The starting design was a 125-residue nanobody against an inhibitor I9 domain-containing protein from Aspergillus subgenus Circumdati. It sat across the target's strands and neighbouring loops, touching them mainly through CDR2 and CDR3.

Target sequence: MPVIVYVADREMFRDDDSIFHEILASHGIQKGDYEVELYATFPMLIFDELSDDVISELETIEVVQIERVD

Starting design: QVQLVESGGGSVQAGGSLRLSCAASGQTSNIAVMGWFRQAPGKEREGVAALFVRSGATYYADSVKGRFTVSLDNAKNTVYLQMNSLKPEDTALYYCAALAVSRGSSSSVVIQNYWGQGTQVTVSA

Backbone model:
């Protein structure tokens, strides 16, 4: 099931050392494992699938919104 | 197809307020995010505010936090931008935007961006 992750803070997405990227890396997710689209300046990451564990960790970040695509 | 129509722009003195409206019509059920963007002459278009339709979550550019409020009236499919404590640097053409997300065939995601024509906001010193 596809999952869309919105990051409503450009600096959090651009900073390779941010908690956002630390969470992805801790689950083996690298650049190239997802497509990136920009809603103007707000990045949107598109995953073919994303585990509930990763989703739960990312949702602890205030500027992150996650939608499953039914 | 989604059509977006902005209104509420105009001229105001610094410190004043304006309320922009953006009415969405057409096939609006797949809209996931509605937002406001602006572009001043000679500058890049920048995001101002975004509202996630399902969760109600809102996000703002640092330059407008505490002064601008985005809200949605679901019954009217209309998003608003309340702009308070306006400054001359807020002068810009303001655009409403909508992001629609749906499932295509198989596991694909279909993403469609819709833009209004813009409404001018001018803030004089």
């Amino acid at each position: 099931m596809p999952v869309i992750v919105y990051v409503a803070d450009r600096e959090m997405f651009r900073d390779d050392d941010s908690i956002f990227h630390e969470i992805l890396a801790s689950h083996g997710i690298q650049k190239g494992d997802y497509e990136v689209e920009l809603y103007a300046t707000f990045p949107m990451l598109i995953f073919d699938e994303l585990s509930d564990d990763v989703i739960s960790e990312l949702e602890t970040i205030e500027v992150v919104q996650i939608e499953r695509v039914d | 197809q989604v059509q977006l129509v902005e209104s509420g722009g105009g001229s105001v003195q610094a410190g004043g307020s304006l309320r922009l409206s953006c009415a969405a019509s057409g096939q609006t059920s797949n809209i996931a995010v509605m937002g406001w963007f602006r572009q001043a002459p000679g500058k890049e278009r920048e995001g101002v505010a975004a509202l996630f339709v399902r969760s109600g979550a809102t996000y703002y550019a640092d330059s407008v936090k505490g002064r601008f409020t985005v809200s949605l009236d679901n019954a009217k499919n209309t998003v608003y931008l309340q702009m308070n404590s306006l400054k001359p640097e807020d002068t810009a053409l303001y655009y409403c935007a909508a992001l629609a997300v749906s499932r295509g065939s198989s596991s694909s995601v279909v993403i469609q961006n819709y833009w209004g024509q813009g409404t001018q906001v001018t803030v004089s010193a």

All structures, and all judgements of whether binding rose, fell or held, were computed rather than measured. Numbering runs sequentially along each chain, not by an antibody scheme, and residues belong to the binder unless marked as the target's.

In CDR3, L99, V101 and I111 lay against a largely hydrophobic surface made of target I4, Y6, Y39, M44, I46 and V69, while R103 and V109 met target P2. In CDR2, F52 rested on target Y6 and Q65, and S55 and Y59 hydrogen-bonded to that glutamine. V33 and framework F37 touched target Y39.

Model output for the first variant, S102G/N113R, indicated impaired binding. These CDR3 residues had only grazed target V69 and Y39, respectively, yet the variant could not be placed reliably. Glycine may have loosened the loop, or arginine may have been hard to accommodate.

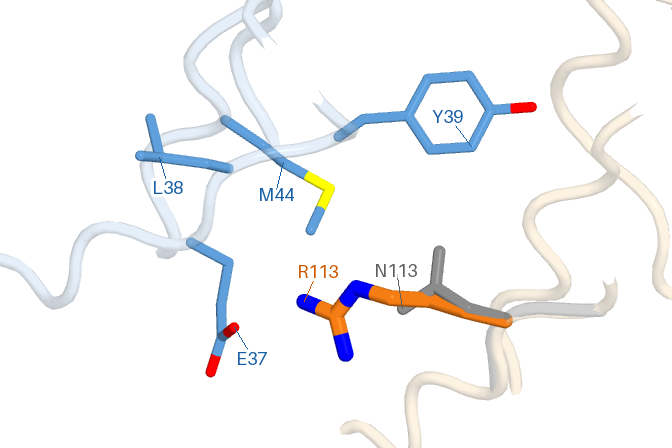
N113R overlaid on the earlier pose near target E37, Y39 and M44, with the old side chain gray, the new one orange and target residues blue. These views use one predicted model apiece and draw its polar contacts as dashes; the description keeps to bonds found in a majority of the models.

A57P/R103G was predicted to have essentially no effect on binding. Proline rested on target Q65 as alanine had. Glycine gave up the arginine's contacts with target P2 and D70, and S55 lost its hydrogen bond to target Q65, so these interactions appeared dispensable here.

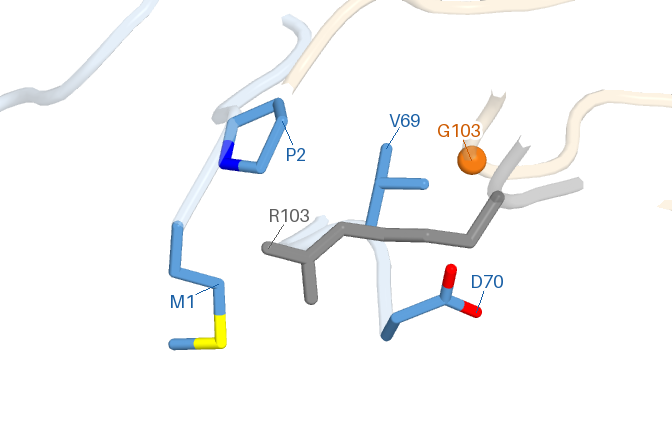
R103G beside target P2, V69 and D70.

Against the best design so far, still the starting one, V101Y/V109T lost on predicted affinity. The two CDR3 valines had covered target I4 and V69, and target P2, respectively. No dependable pose emerged, perhaps because a bulky ring and added polarity together suited this nonpolar patch poorly.

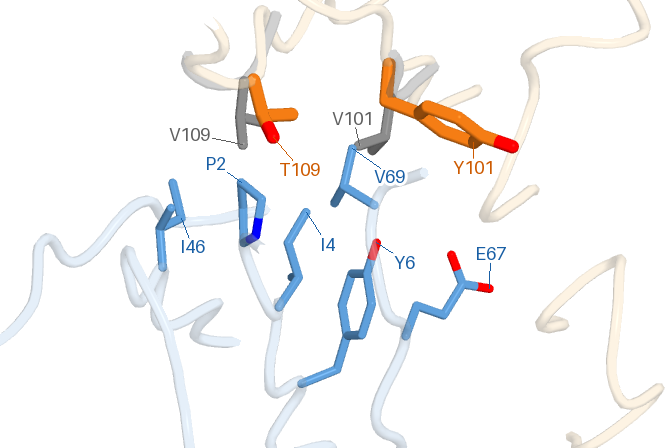
V101Y/V109T overlaid on the earlier pose near target P2, I4 and V69.

The computed outcome of A32S/V109A was no real change in binding. In CDR1, serine brushed target Y6 and E67 just as alanine had. A109 still reached target P2, suggesting that a methyl group sufficed there, and Y59 picked up target F42.

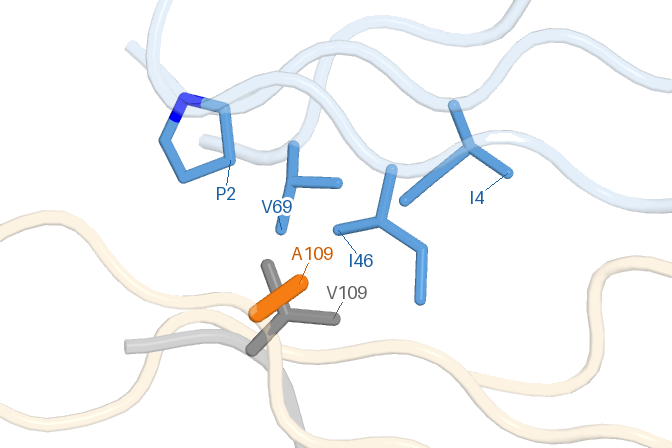
V109A among target P2, I4, I46 and V69.

F52L/A57H, both in CDR2, was expected to leave the binder about equally potent. Leucine kept the ring's contacts with target Y6 and Q65, so position 52 apparently did not have to be aromatic. Histidine added a hydrogen bond to target Q65 and Y59 gained target F42, without net benefit.

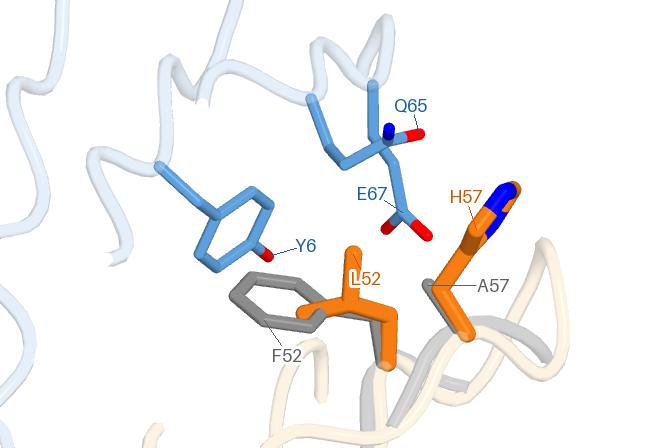
F52L/A57H near target Y6, Q65 and E67, with the old binder overlaid on the new pose.

For R54L/L99F, the model returned impaired binding. R54 in CDR2 had lightly touched target E67 and R68, whereas L99 had nestled against target Y6, Y39 and M44. The variant's placement was uncertain. Phenylalanine may have crowded the centre of the interface, or the lost positive charge may have mattered near the target's acidic residues.

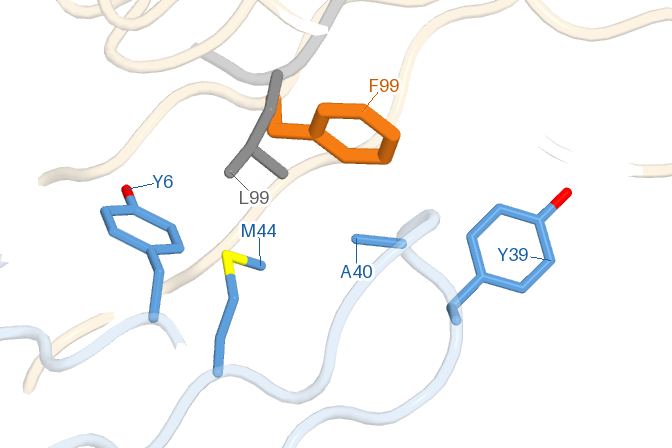
L99F among target Y6, Y39 and M44.

R103K/V109T was predicted to leave binding about the same. Lysine kept target P2 but not D70, while threonine stayed on target P2 and hydrogen-bonded to target D48. Gains elsewhere, including F52 on target I4 and M44, may have been offset by F52 and S55 losing target Q65.

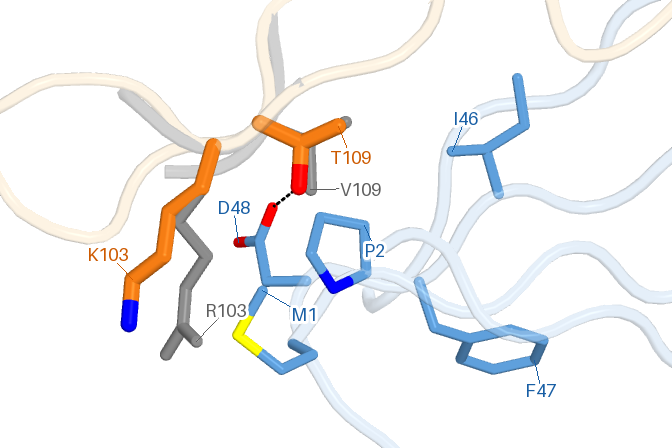
R103K/V109T near target P2, I46 and D48, with the old binder overlaid on the new pose.

Against the starting design, M34L/I111Y won on predicted affinity. In CDR1, M34 had hardly reached target Y39, and leucine made no lasting contact. Y111 kept the isoleucine's packing on target M44 and I46 and extended to target E37, forming a hydrogen bond. Tyrosine plausibly suited a hydrophobic patch with an acidic rim, although neither replacement was tested alone. Both were carried forward.

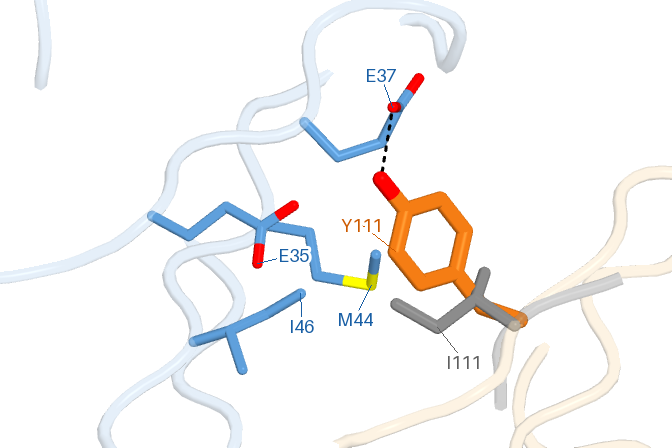
I111Y beside target E35, E37, M44 and I46.

The computed outcome of S55L/V109N was a large loss of binding, with no trustworthy pose. Leucine could not supply the serine's hydrogen bond to target Q65, and asparagine put a polar amide where valine had met target P2 and I46. That bond had been lost harmlessly before, so leucine's bulk or the amide seemed likelier causes.

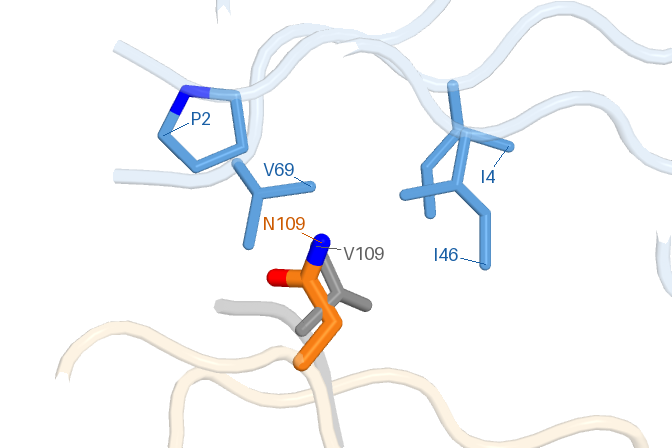
V109N overlaid on the earlier pose near target P2, I4 and I46.

A50Y/V101Y was expected to make the binder less potent than the best design so far. Y50 in CDR2 added target T41 to the alanine's contact with target F42. Y101 kept target I4 and V69 and hydrogen-bonded to target E67, while R103 lost target V69. The added contacts did not explain the decline, but both variants containing V101Y had now fared worse, hinting that the site preferred a compact residue.

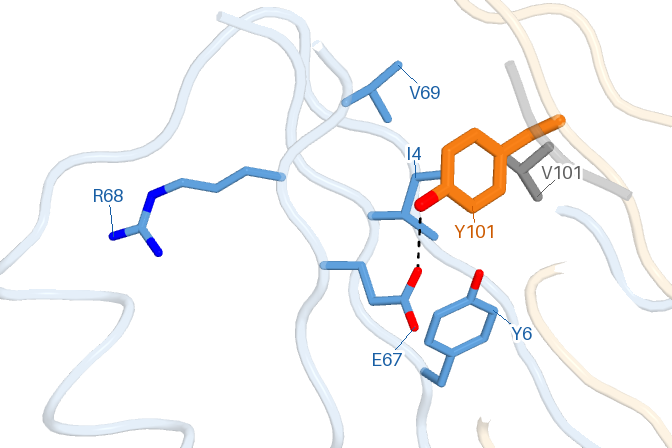
V101Y near target I4, E67 and V69.

Modelling of R54N/S107N pointed to impaired binding and gave no reliable pose. R54 had only skimmed target E67 and R68, and S107 in CDR3 target P2 and D48. Such light contacts explained little, though a second setback on replacing R54 suggested that its charge or reach was useful.

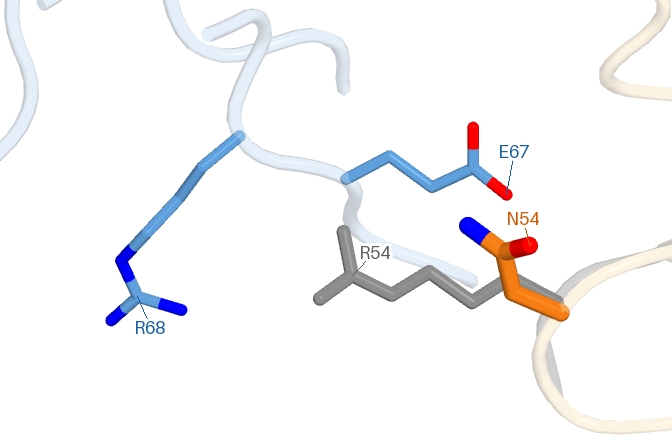
R54N overlaid on the earlier pose near target E67 and R68.

F52P/Y59K was predicted to weaken binding greatly. It removed two CDR2 rings, F52 from target Y6, F42 and Q65, and Y59 from target A8, and the binder no longer docked convincingly. Proline may have distorted the backbone as well as covering less surface, and lysine was probably a poor partner for a nonpolar spot.

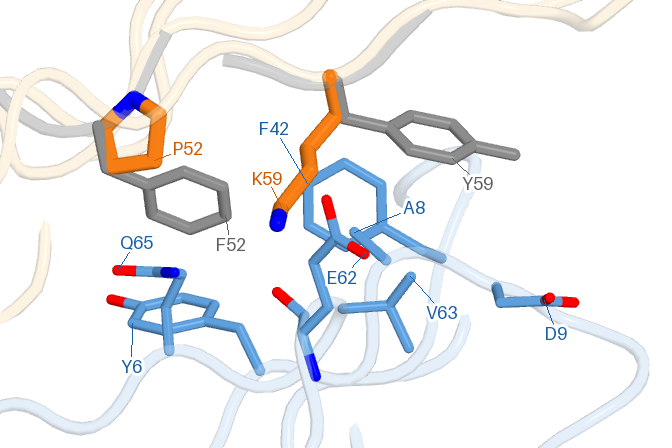
F52P/Y59K overlaid on the earlier pose near target Y6, A8, F42 and Q65.

Compared with the best design so far, F52Y/R103L came out ahead on predicted affinity. Y52 stayed on target Y6 and Q65 but left target F42, which V33 and F37 now touched. L103 kept the arginine's contacts with target P2, V69 and D70, and R54 formed a salt bridge with that aspartate. Leucine may have matched the proline and valine better while freeing the acid for R54, though the two replacements' effects could not be separated. Both were kept.

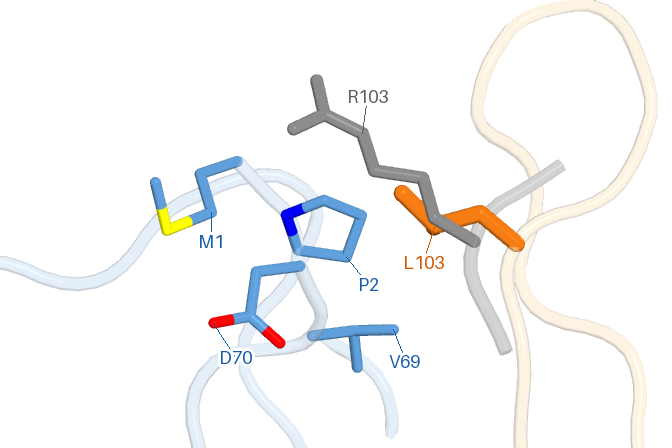
R103L beside target P2, V69 and D70.

The computed result of G35A/Y52S was a large loss of binding. G35, at the end of CDR1, had scarcely touched target F42, whereas alanine pressed on target Y39. S52 traded packing on target Y6 and Q65 for a hydrogen bond to target E67. The binder shifted, and V33 and F37 came off target F42. Serine probably left too much surface uncovered, although the added methyl could also have displaced the binder.

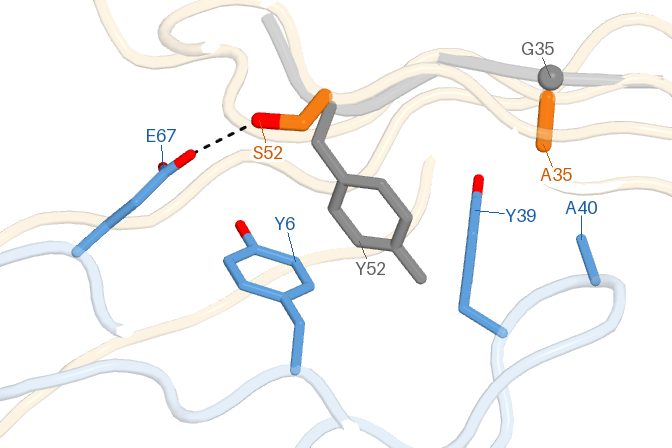
G35A/Y52S near target Y6, Y39 and E67, with the old binder overlaid on the new pose.

S108T/V109A, both in CDR3, was expected to make the binder far more potent than the best design so far. T108 just reached target P2, where serine had made no stable contact, and A109 kept target P2 but released target I46. Y111 gained target I46 and moved its hydrogen bond from target E37 to E35, while N113 lost contacts with target A40 and T41. The smaller alanine may have let the loop settle, but V109A had been neutral alongside A32S, so T108 or the intervening replacements probably mattered too. The pair was carried forward.

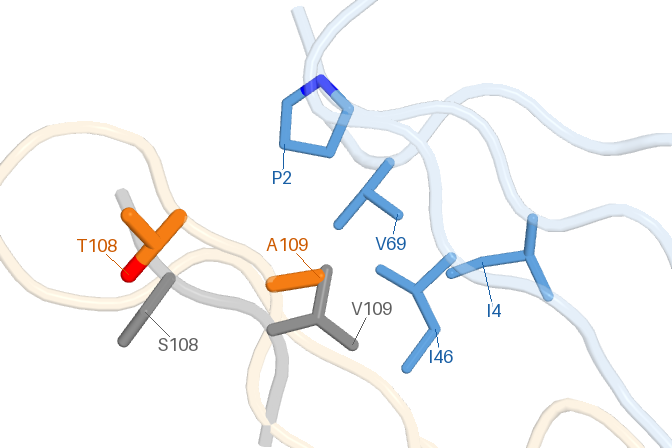
S108T/V109A near target P2, I4 and I46.

The model's verdict on V33H/L103F was severely impaired binding, without a credible pose. V33 had sat against target Y6 and F42, and L103 against target P2 and V69. Either larger ring may have been too bulky, and histidine also brought polarity between two aromatic residues.

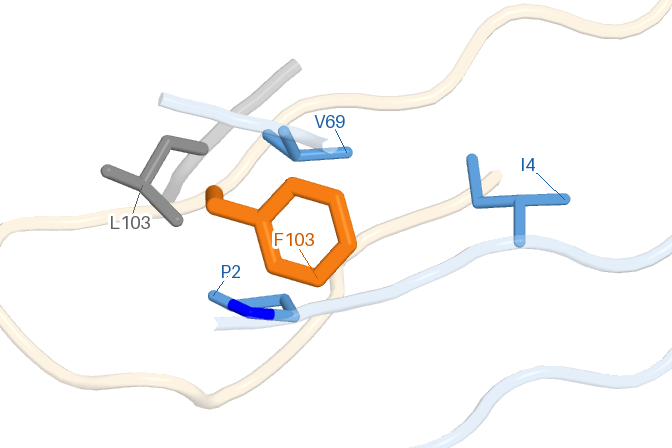
L103F near target P2, I4 and V69.

The best design overall carried M34L/F52Y/R103L/S108T/V109A/I111Y. It had a confidently modelled interface and was predicted to bind far better than the starting design.

Final design: QVQLVESGGGSVQAGGSLRLSCAASGQTSNIAVLGWFRQAPGKEREGVAALYVRSGATYYADSVKGRFTVSLDNAKNTVYLQMNSLKPEDTALYYCAALAVSLGSSSTAVYQNYWGQGTQVTVSA

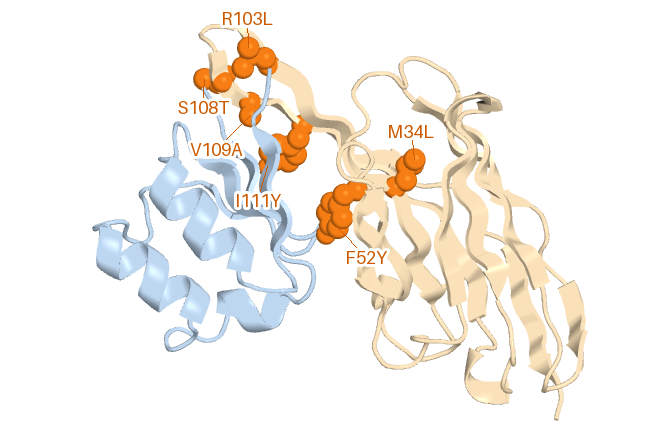
The final complex, with the target pale blue, the binder pale orange and side chains that differ from the start as orange spheres.

For this target, the predictions favored modestly sized hydrophobic side chains over most of the interface: V33 and L99 on target Y6 and F42, V101 on target I4 and V69, L103 on target P2 and V69, and a small A109, next to T108, on target P2. Rings suited F37 on target F42, Y59 on target A8 and V63, and position 52, where tyrosine or another sizeable hydrophobic residue covered target Y6 and Q65. The favored polar contacts lay around this core, with Y111 spanning target M44 and I46 to reach target E35, R54 paired with target D70, and S55 bonded to target Q65.

The predictions argued against rings at 33, 50, 99, 101 or 103, proline or serine at 52, replacing R54, and the combination of leucine at 55 with asparagine at 109. Because replacements always came in pairs, each of these cautions is an inference. Extra hydrogen bonds alone did not reliably raise predicted affinity.